# Fitting a nanobody to a mixed surface on BrxF

The target, the BREX-3 system P-loop-containing protein BrxF from Clostridia, posed a problem of mixed chemistry. Its site set exposed hydrophobic side chains among basic residues, next to a strongly acidic loop. A binder had to cover the greasy surface while accommodating both kinds of charge. All structures and binding outcomes described here came from computational prediction, not from measurement.

Target sequence: MKEKVMGATFKFSSMNKVEIEKLMKPLILCVRQDKITSYISEYNVLSVNGLLSKNLLRYEFDKRSIFITDEFNKIIDNINDPILIKDFEILFDPAFQLDVLKLFIMANRKKRVTVLWCGKYKNGRLIFAEPEYEDYKSYNISDYDISCIV

Starting nanobody sequence: QVQLVESGGGLVQAGGSLRLSCTASGRTFRIKEMAWFRQAPGKERDRVSAILSVGNSTWYHDSVKGRFTISRDNAKNTVYLQMNSLKPEDTAVYYCAALLFLRRKSDSPSEYWGQGTQVTVSS

Here is the predicted structure of the unmutated complex.
Amino acid sequence: MKEKVMGATFKFSSMNKVEIEKLMKPLILCVRQDKITSYISEYNVLSVNGLLSKNLLRYEFDKRSIFITDEFNKIIDNINDPILIKDFEILFDPAFQLDVLKLFIMANRKKRVTVLWCGKYKNGRLIFAEPEYEDYKSYNISDYDISCIV
Amino acid sequence: QVQLVESGGGLVQAGGSLRLSCTASGRTFRIKEMAWFRQAPGKERDRVSAILSVGNSTWYHDSVKGRFTISRDNAKNTVYLQMNSLKPEDTAVYYCAALLFLRRKSDSPSEYWGQGTQVTVSS
């Protein structure tokens, strides 16, 4: 299927809350948390690292990649929307072989999802970690159905 | 780059108790999880219990819940398995394992194993 798949980047300082709410979802926030407090105050916060680590603990090391998506979806299912996803570095573990942005896009089909990006934004890309680390990722925003707020 | 040494195994009568220890050395700051496994003669290695290096989350196999307790002493880089109400079917070689979290691409492997300690439970 060849459709216009056009992720886009927007400056937080140039938009009001109503304009942000009309953007294509999920929203990926690359803005300091103190600048978005009033925007996210209505969100149910999901801090992923701890919950997911706990849920995966019952699986043997080499079996976790099989169940990681199911365990993530269970966590999403247990939280009322709108959801703010934060603290999700665990998802970048190379053993899981996840496209993390695609995972968030799929979650947004079920519930309204906003993500507080745990890495950085640079030149149209969402980046996690550094190139010398096994969990390094760099995503071209335009390849994904997302709105990135910087 | 992590070494694991188990101790505390031995012979004990049914109903008795033992405490296993696993001390880690080397790059221990990279350990995200430690676990106990056991292997009885002629059987596959089974996961018994696990503990995260940060926080209080633990896991127990159903066959040991309520009888075994895993704990850690971060200052000593040591994880313990307190085994109470021991049964003959608990007889096995017990292995300590460590899973390291994300590392530089030049590092390997991601999991390390001890050499094991024998636990024998007599009736």
């Amino acid at each position: 299927m060849k459709e216009k798949v056009m992720g886009a980047t927007f400056k937080f300082s140039s938009m009001n809350k109503v304009e942000i709410e009309k953007l294509m979802k999920p929203l990926i926030l690359c803005v300091r948390q103190d600048k978005i407090t009033s925007y996210i105050s209505e969100y149910n916060v999901l801090s992923v690292n701890g919950l997911l680590s706990k849920n995966l603990l019952r699986y043997e090391f080499d079996k976790r990649s099989i169940f990681i998506t199911d365990e993530f979806n269970k966590i999403i299912d247990n939280i009322n929307d709108p959801i703010l996803i934060k603290d999700f570095e665990i998802l970048f573990d190379p053993a899981f072989q996840l496209d993390v942005l695609k995972l968030f896009i799929m979650a947004n089909r079920k519930k309204r999802v906003t993500v507080l990006w745990c890495g950085k934004y640079k030149n149209g890309r969402l980046i996690f970690a550094e190139p010398e680390y096994e969990d390094y990722k760099s995503y071209n925003i335009s390849d994904y159905d997302i709105s990135c707020i910087v | 780059q992590v070494q694991l040494v188990e101790s505390g195994g031995g012979l004990v009568q049914a109903g008795g108790s033992l405490r296993l220890s696993c001390t880690a050395s080397g790059r221990t700051f990279r350990i995200k999880e430690m676990a106990w496994f056991r292997q009885a003669p002629g059987k596959e290695r089974d996961r018994v219990s696990a503990i995260l290096s940060v926080g209080n989350s633990t896991w127990y196999h159903d066959s040991v819940k309520g009888r075994f307790t895993i704990s850690r002493d971060n200052a000593k880089n040591t994880v313990y398995l307190q085994m109470n109400s021991l049964k003959p079917e608990d007889t096995a070689v017990y292995y300590c394992a460590a899973l390291l979290f994300l590392r530089r691409k030049s590092d390997s492997p991601s999991e390390y194993w001890g050499q094991g300690t024998q636990v024998t439970v007599s009736s």

Residues are numbered sequentially along each chain, not by an antibody scheme.

In the starting model, the binder's Glu33, Ala50, Leu52 and Trp59 surrounded target Leu57, while its Leu99 and Glu111 rested on target Phe61. Binder Lys32 and Glu33 formed salt bridges with target Asp93 and Arg64, respectively. In CDR3, Arg103, Arg104 and Lys105 ran along the target's acidic loop, from Pro131 to Glu134.

## The acidic loop and the hydrophobic patch

The first variant combined Arg30Tyr and Leu102Pro with Glu111Tyr, and was predicted to be harmful. Position 30, in CDR1, had no stable contact before or after. Pro102 lay against target Pro94, where the leucine had only grazed Asp135, and Tyr111 stayed on target Phe61. The binder shifted, however, losing Arg103's backbone hydrogen bond to target Glu134 and Arg104's salt bridge to Glu132. Proline restricts the backbone and may have disturbed its CDR3 neighbours.

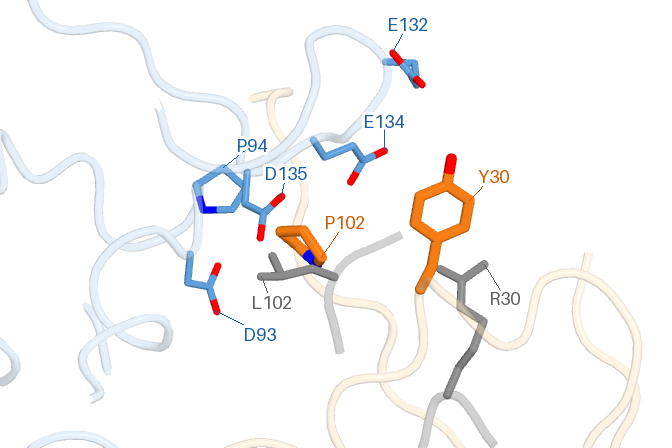
Leu102Pro and Arg30Tyr near target Asp93, Pro94 and Glu134, with old side chains in gray, new ones in orange and target residues in blue. Throughout, dashed lines are the polar contacts of just the one model drawn; the text counts only contacts that most of the models share.

Ala98Ile with Arg103Tyr, both in CDR3, was predicted to be very harmful. The model could no longer place the binder with confidence. Ala98 had made no lasting contact, but Arg103 had held target Glu134 through both its backbone and its charge. Tyrosine could not replace that salt bridge, though the bulkier Ile98 might also have distorted the loop.

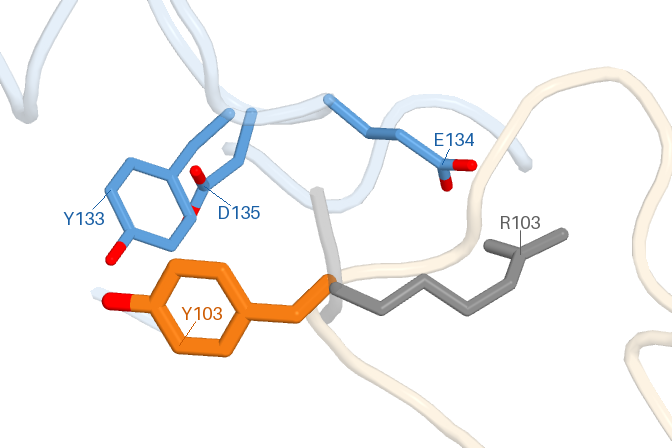
Arg103Tyr, overlaid on the earlier pose, beside target Tyr133, Glu134 and Asp135.

Pairing Glu33Gln in CDR1 with Arg104Leu in CDR3 was also predicted to do great harm, and gave no reliable pose. Glu33 had paired with target Arg64, while Arg104 had paired with target Glu132 and hydrogen-bonded to Tyr133. Both replacements removed a complementary charge, so either could have been responsible.

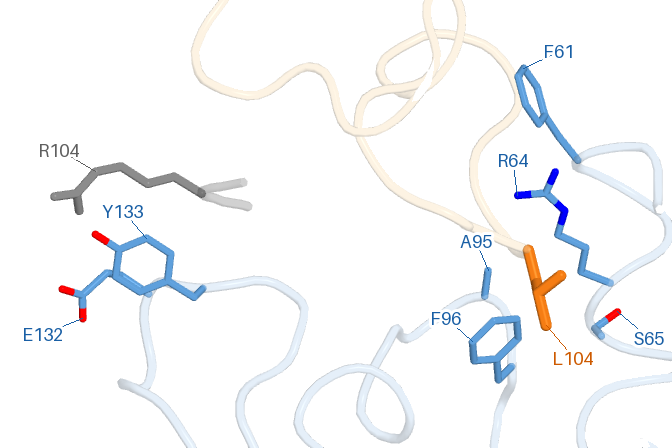
Arg104Leu, overlaid on the earlier pose, with target Phe61, Arg64, Glu132 and Tyr133.

For Glu33Asp, Met34Val and Glu111Tyr together, the prediction was again severely harmful. No dependable complex emerged. Aspartate kept the charge of Glu33 but was a carbon shorter, perhaps too short to cover target Leu57 and Phe61 while reaching Arg64. Binder Met34 had no steady contact to lose, and its replacement or the larger Tyr111 could also have contributed.

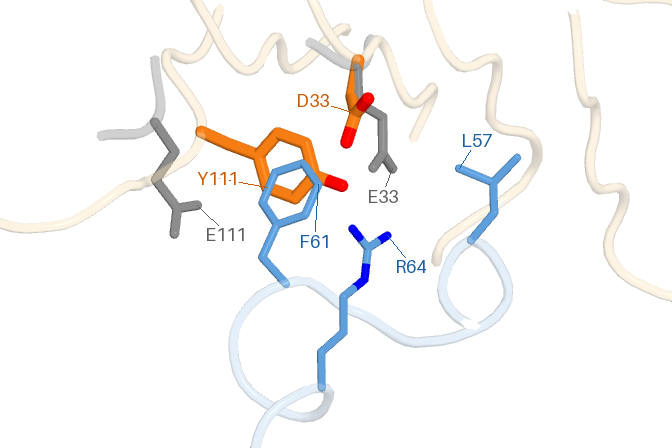
Glu33Asp and Glu111Tyr, overlaid on the earlier pose, near target Leu57, Phe61 and Arg64.

Trp59Leu in CDR2, made with Leu102Tyr, was predicted to be strongly harmful. The binder's position became uncertain. Its tryptophan had spread across target Leu57 and Arg58, a surface that leucine probably could not cover as fully. Leu102 had hardly engaged the target, and the tyrosine's share in the result was unknown.

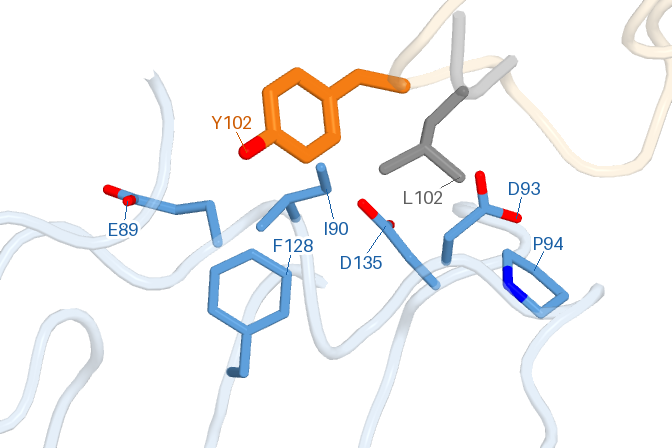
Leu102Tyr among target Ile90, Asp93, Phe128 and Asp135.

The CDR3 replacements Leu100Ser and Leu102Arg were predicted to be harmless, with no clear gain. In a shifted pose, the previously unengaged position 100 brushed target Glu134, and Arg102 took over the backbone bond to that residue from Arg103. Binder Arg30 gained a salt bridge to target Asp135, but Arg104 lost its bridge to Glu132. The exchanges appeared to cancel, and the starting design remained the running best.

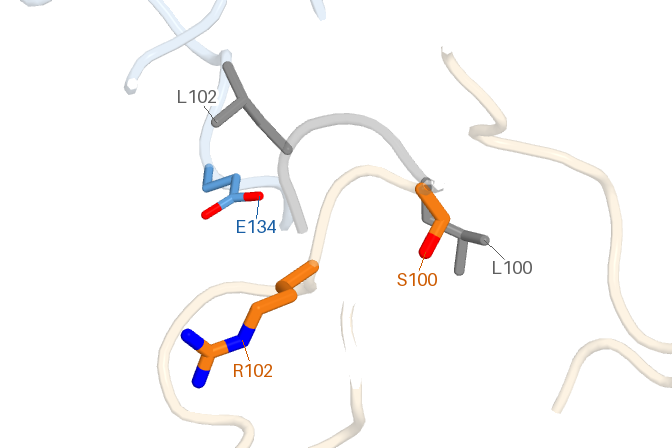
Leu102Arg and Leu100Ser by target Glu134, with the old binder overlaid on the new pose.

## The face around target Phe61 and Leu57

Pro109Gly with Glu111Leu, late in CDR3, was predicted to be helpful, and this variant became the running best. Position 109 stayed clear of the target. Leu111 lay on target Phe61 as the glutamate had, but offered the ring a nonpolar partner, which plausibly suited it better. In the binder's framework, Phe37 now reached that ring too, and Arg47 added hydrogen bonds to the backbone of target Arg58 and Tyr59. Glycine's flexibility may have assisted this fit.

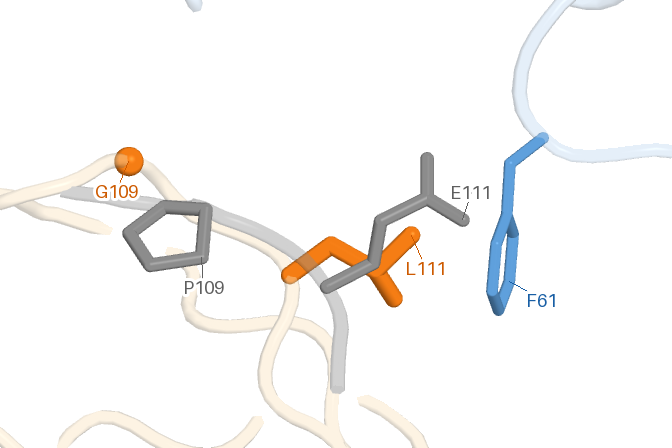
Glu111Leu and Pro109Gly, shown with target Phe61.

Combining Trp59Tyr and Leu111Ser was predicted to be very harmful. Binder Tyr59 kept hold of target Leu57 but not Arg58, and the small, polar Ser111 left Phe61 altogether. The binder moved, drawing its Glu33 and Ala50 off target Leu57. New contacts elsewhere apparently could not make up for the reduced hydrophobic coverage.

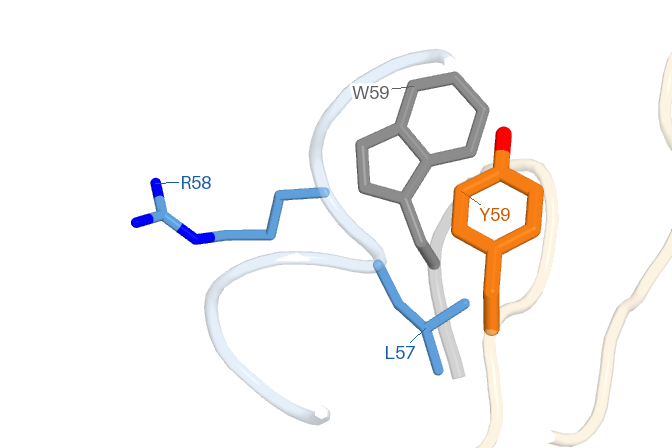
Trp59Tyr next to target Leu57 and Arg58.

Substantial harm was predicted for Lys32Glu in CDR1 with Thr58Ser in CDR2. Binder position 58 only skimmed target Leu57 in either form. At position 32, a salt bridge to target Asp93 gave way to neighbouring negative charges, making repulsion the likelier explanation.

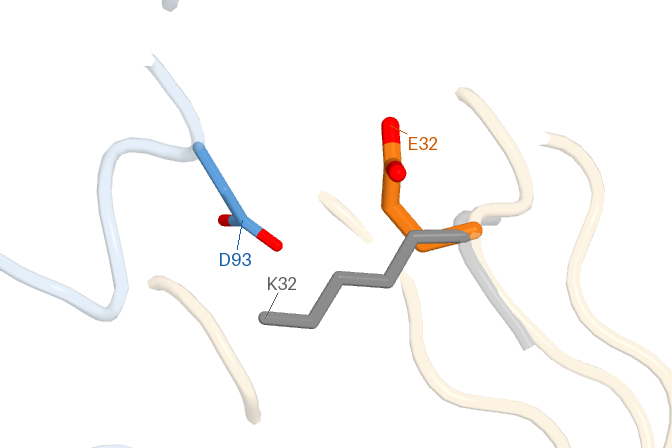
Lys32Glu by target Asp93, with the old binder overlaid on the new pose.

Ala50Phe in CDR2 and Phe101Glu in CDR3 were jointly predicted to be highly harmful, leaving no trustworthy pose. Ala50 had sat directly against target Leu57, where a phenyl ring may not have fitted. Phe101 had lacked a stable contact, but glutamate brought negative charge toward an already acidic region.

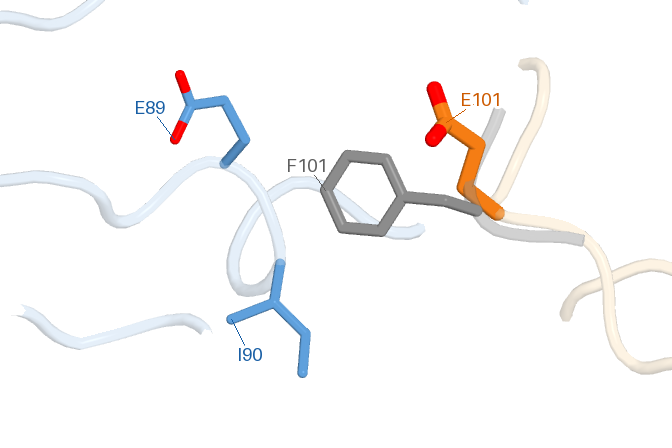
Phe101Glu, overlaid on the earlier pose, near target Glu89 and Ile90.

## CDR3 and the neighbouring loops

Three CDR3 replacements, Phe101Leu, Leu102Arg and Ser110Pro, were predicted to be helpful and were carried into the running best. The contacts did not explain the gain. Positions 101 and 110 had no steady partners before or after, Arg102 merely grazed target Asp135 as leucine had, and binder Lys32 lost its salt bridge to Asp93. A stiffer loop or better overall charge matching was possible.

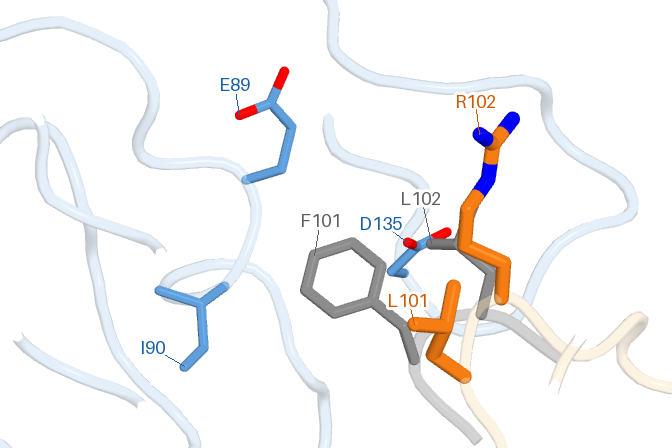
Leu102Arg and Phe101Leu with target Glu89, Ile90 and Asp135.

Ala50Phe, this time alongside Leu99Ile, was again predicted to be severely harmful. The complex could not be modelled confidently. The repeat strengthened the suspicion of crowding against target Leu57, although isoleucine's different branching could also have spoiled the fit of binder position 99 on target Phe61.

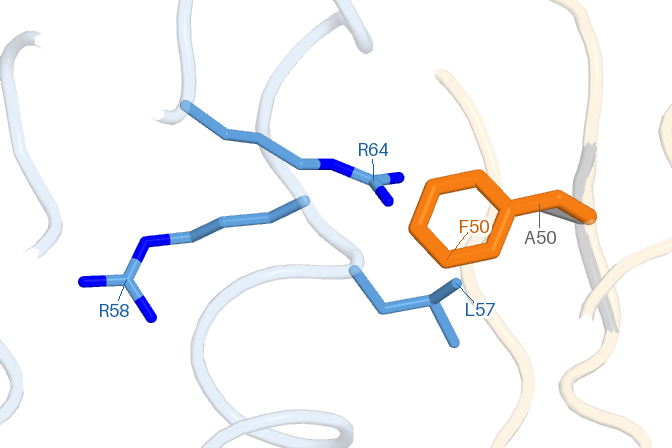
Ala50Phe, overlaid on the earlier pose, among target Leu57, Arg58 and Arg64.

The prediction for Ala50Leu with Arg102Leu was strongly harmful. Leu50 still met target Leu57, but the binder shifted: its Glu33 left that residue, and its Arg47 lost hydrogen bonds to the nearby backbone. Leu102 only brushed target Glu132 to Glu134, in place of arginine's light touch on Asp135. Since earlier running bests had carried Leu102, added bulk at position 50 was the more likely cause.

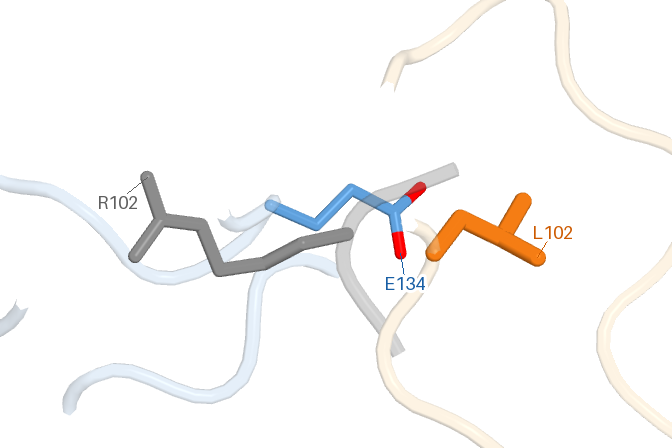
Arg102Leu near target Glu134, with the old binder overlaid on the new pose.

Lys32His in CDR1 with Val54Ile in CDR2 was predicted to be helpful and became the running best. The lysine had by then retained only marginal contact with target Asp93, whereas histidine hydrogen-bonded to target Ser53. Binder Ile54 just reached target Asn49 and Gly50, where valine had made no steady contact. Binder Arg102 also settled against target Phe128 and formed a salt bridge with Asp135. Neither replacement could be credited alone.

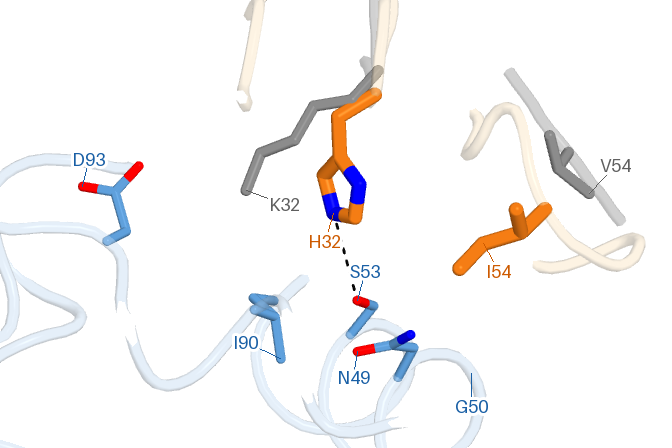
Lys32His and Val54Ile with target Asn49, Gly50, Ser53 and Asp93.

Together, Glu33Tyr, Leu99Trp and Arg102Ile were predicted to be very harmful, and yielded no credible pose. They removed the charges that had paired with target Arg64 and Asp135, and put a much larger side chain where Leu99 had fitted against target Phe61. Lost salt bridges and crowding were both plausible causes.

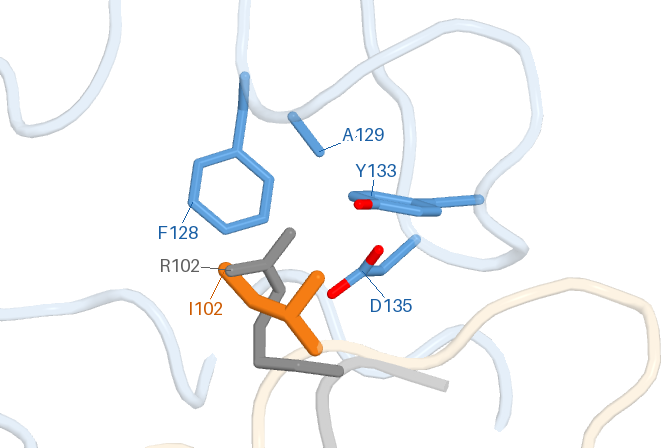
Arg102Ile among target Phe128, Tyr133 and Asp135.

## The assembled interface

The best design overall carried Lys32His, Val54Ile, Phe101Leu, Leu102Arg, Pro109Gly, Ser110Pro and Glu111Leu. It had a confidently modelled interface and was predicted to bind far better than the start.

Final sequence: QVQLVESGGGLVQAGGSLRLSCTASGRTFRIHEMAWFRQAPGKERDRVSAILSIGNSTWYHDSVKGRFTISRDNAKNTVYLQMNSLKPEDTAVYYCAALLLRRRKSDSGPLYWGQGTQVTVSS

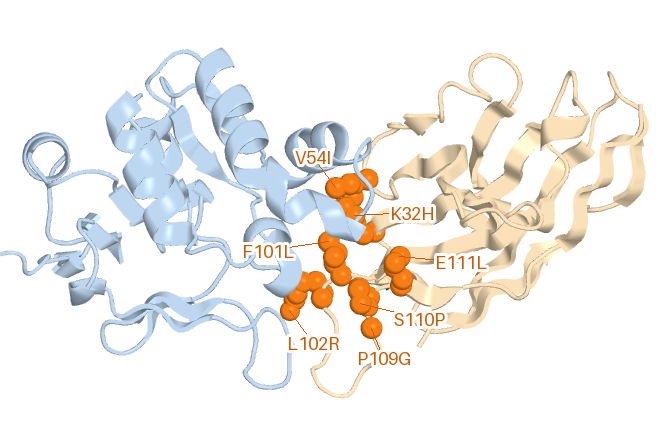
The whole final complex, with the target pale blue, the binder pale orange and side chains that differ from the start as orange spheres.

Because replacements always came in groups, the preferences at single positions remained inferences. Around target Leu57, the predictions favored a small Ala50, a hydrophobic Leu52 and a broad Trp59 on the binder, with Arg47 bonding to the target backbone. Glu33 offered both the length and the charge to reach target Arg64. Target Phe61 suited moderately sized nonpolar partners, finally Leu99 and Pro110. Leu111 had covered that ring when introduced, but was not among the final contacts.

Along the acidic side, the predictions favored a basic CDR3. Binder Arg102 paired with target Asp135, Arg103 with Asp93 and Arg104 with Glu132, while Arg103 and Lys105 hydrogen-bonded to the loop's backbone. Nearby, binder Leu101 covered target Ile90, and His32 gave target Ser53 a polar partner. The changes to avoid, on these predictions, were enlarging binder position 50, shrinking position 59, altering Glu33 or Leu99, removing the CDR3 arginines, and placing an acid at position 32 or 101.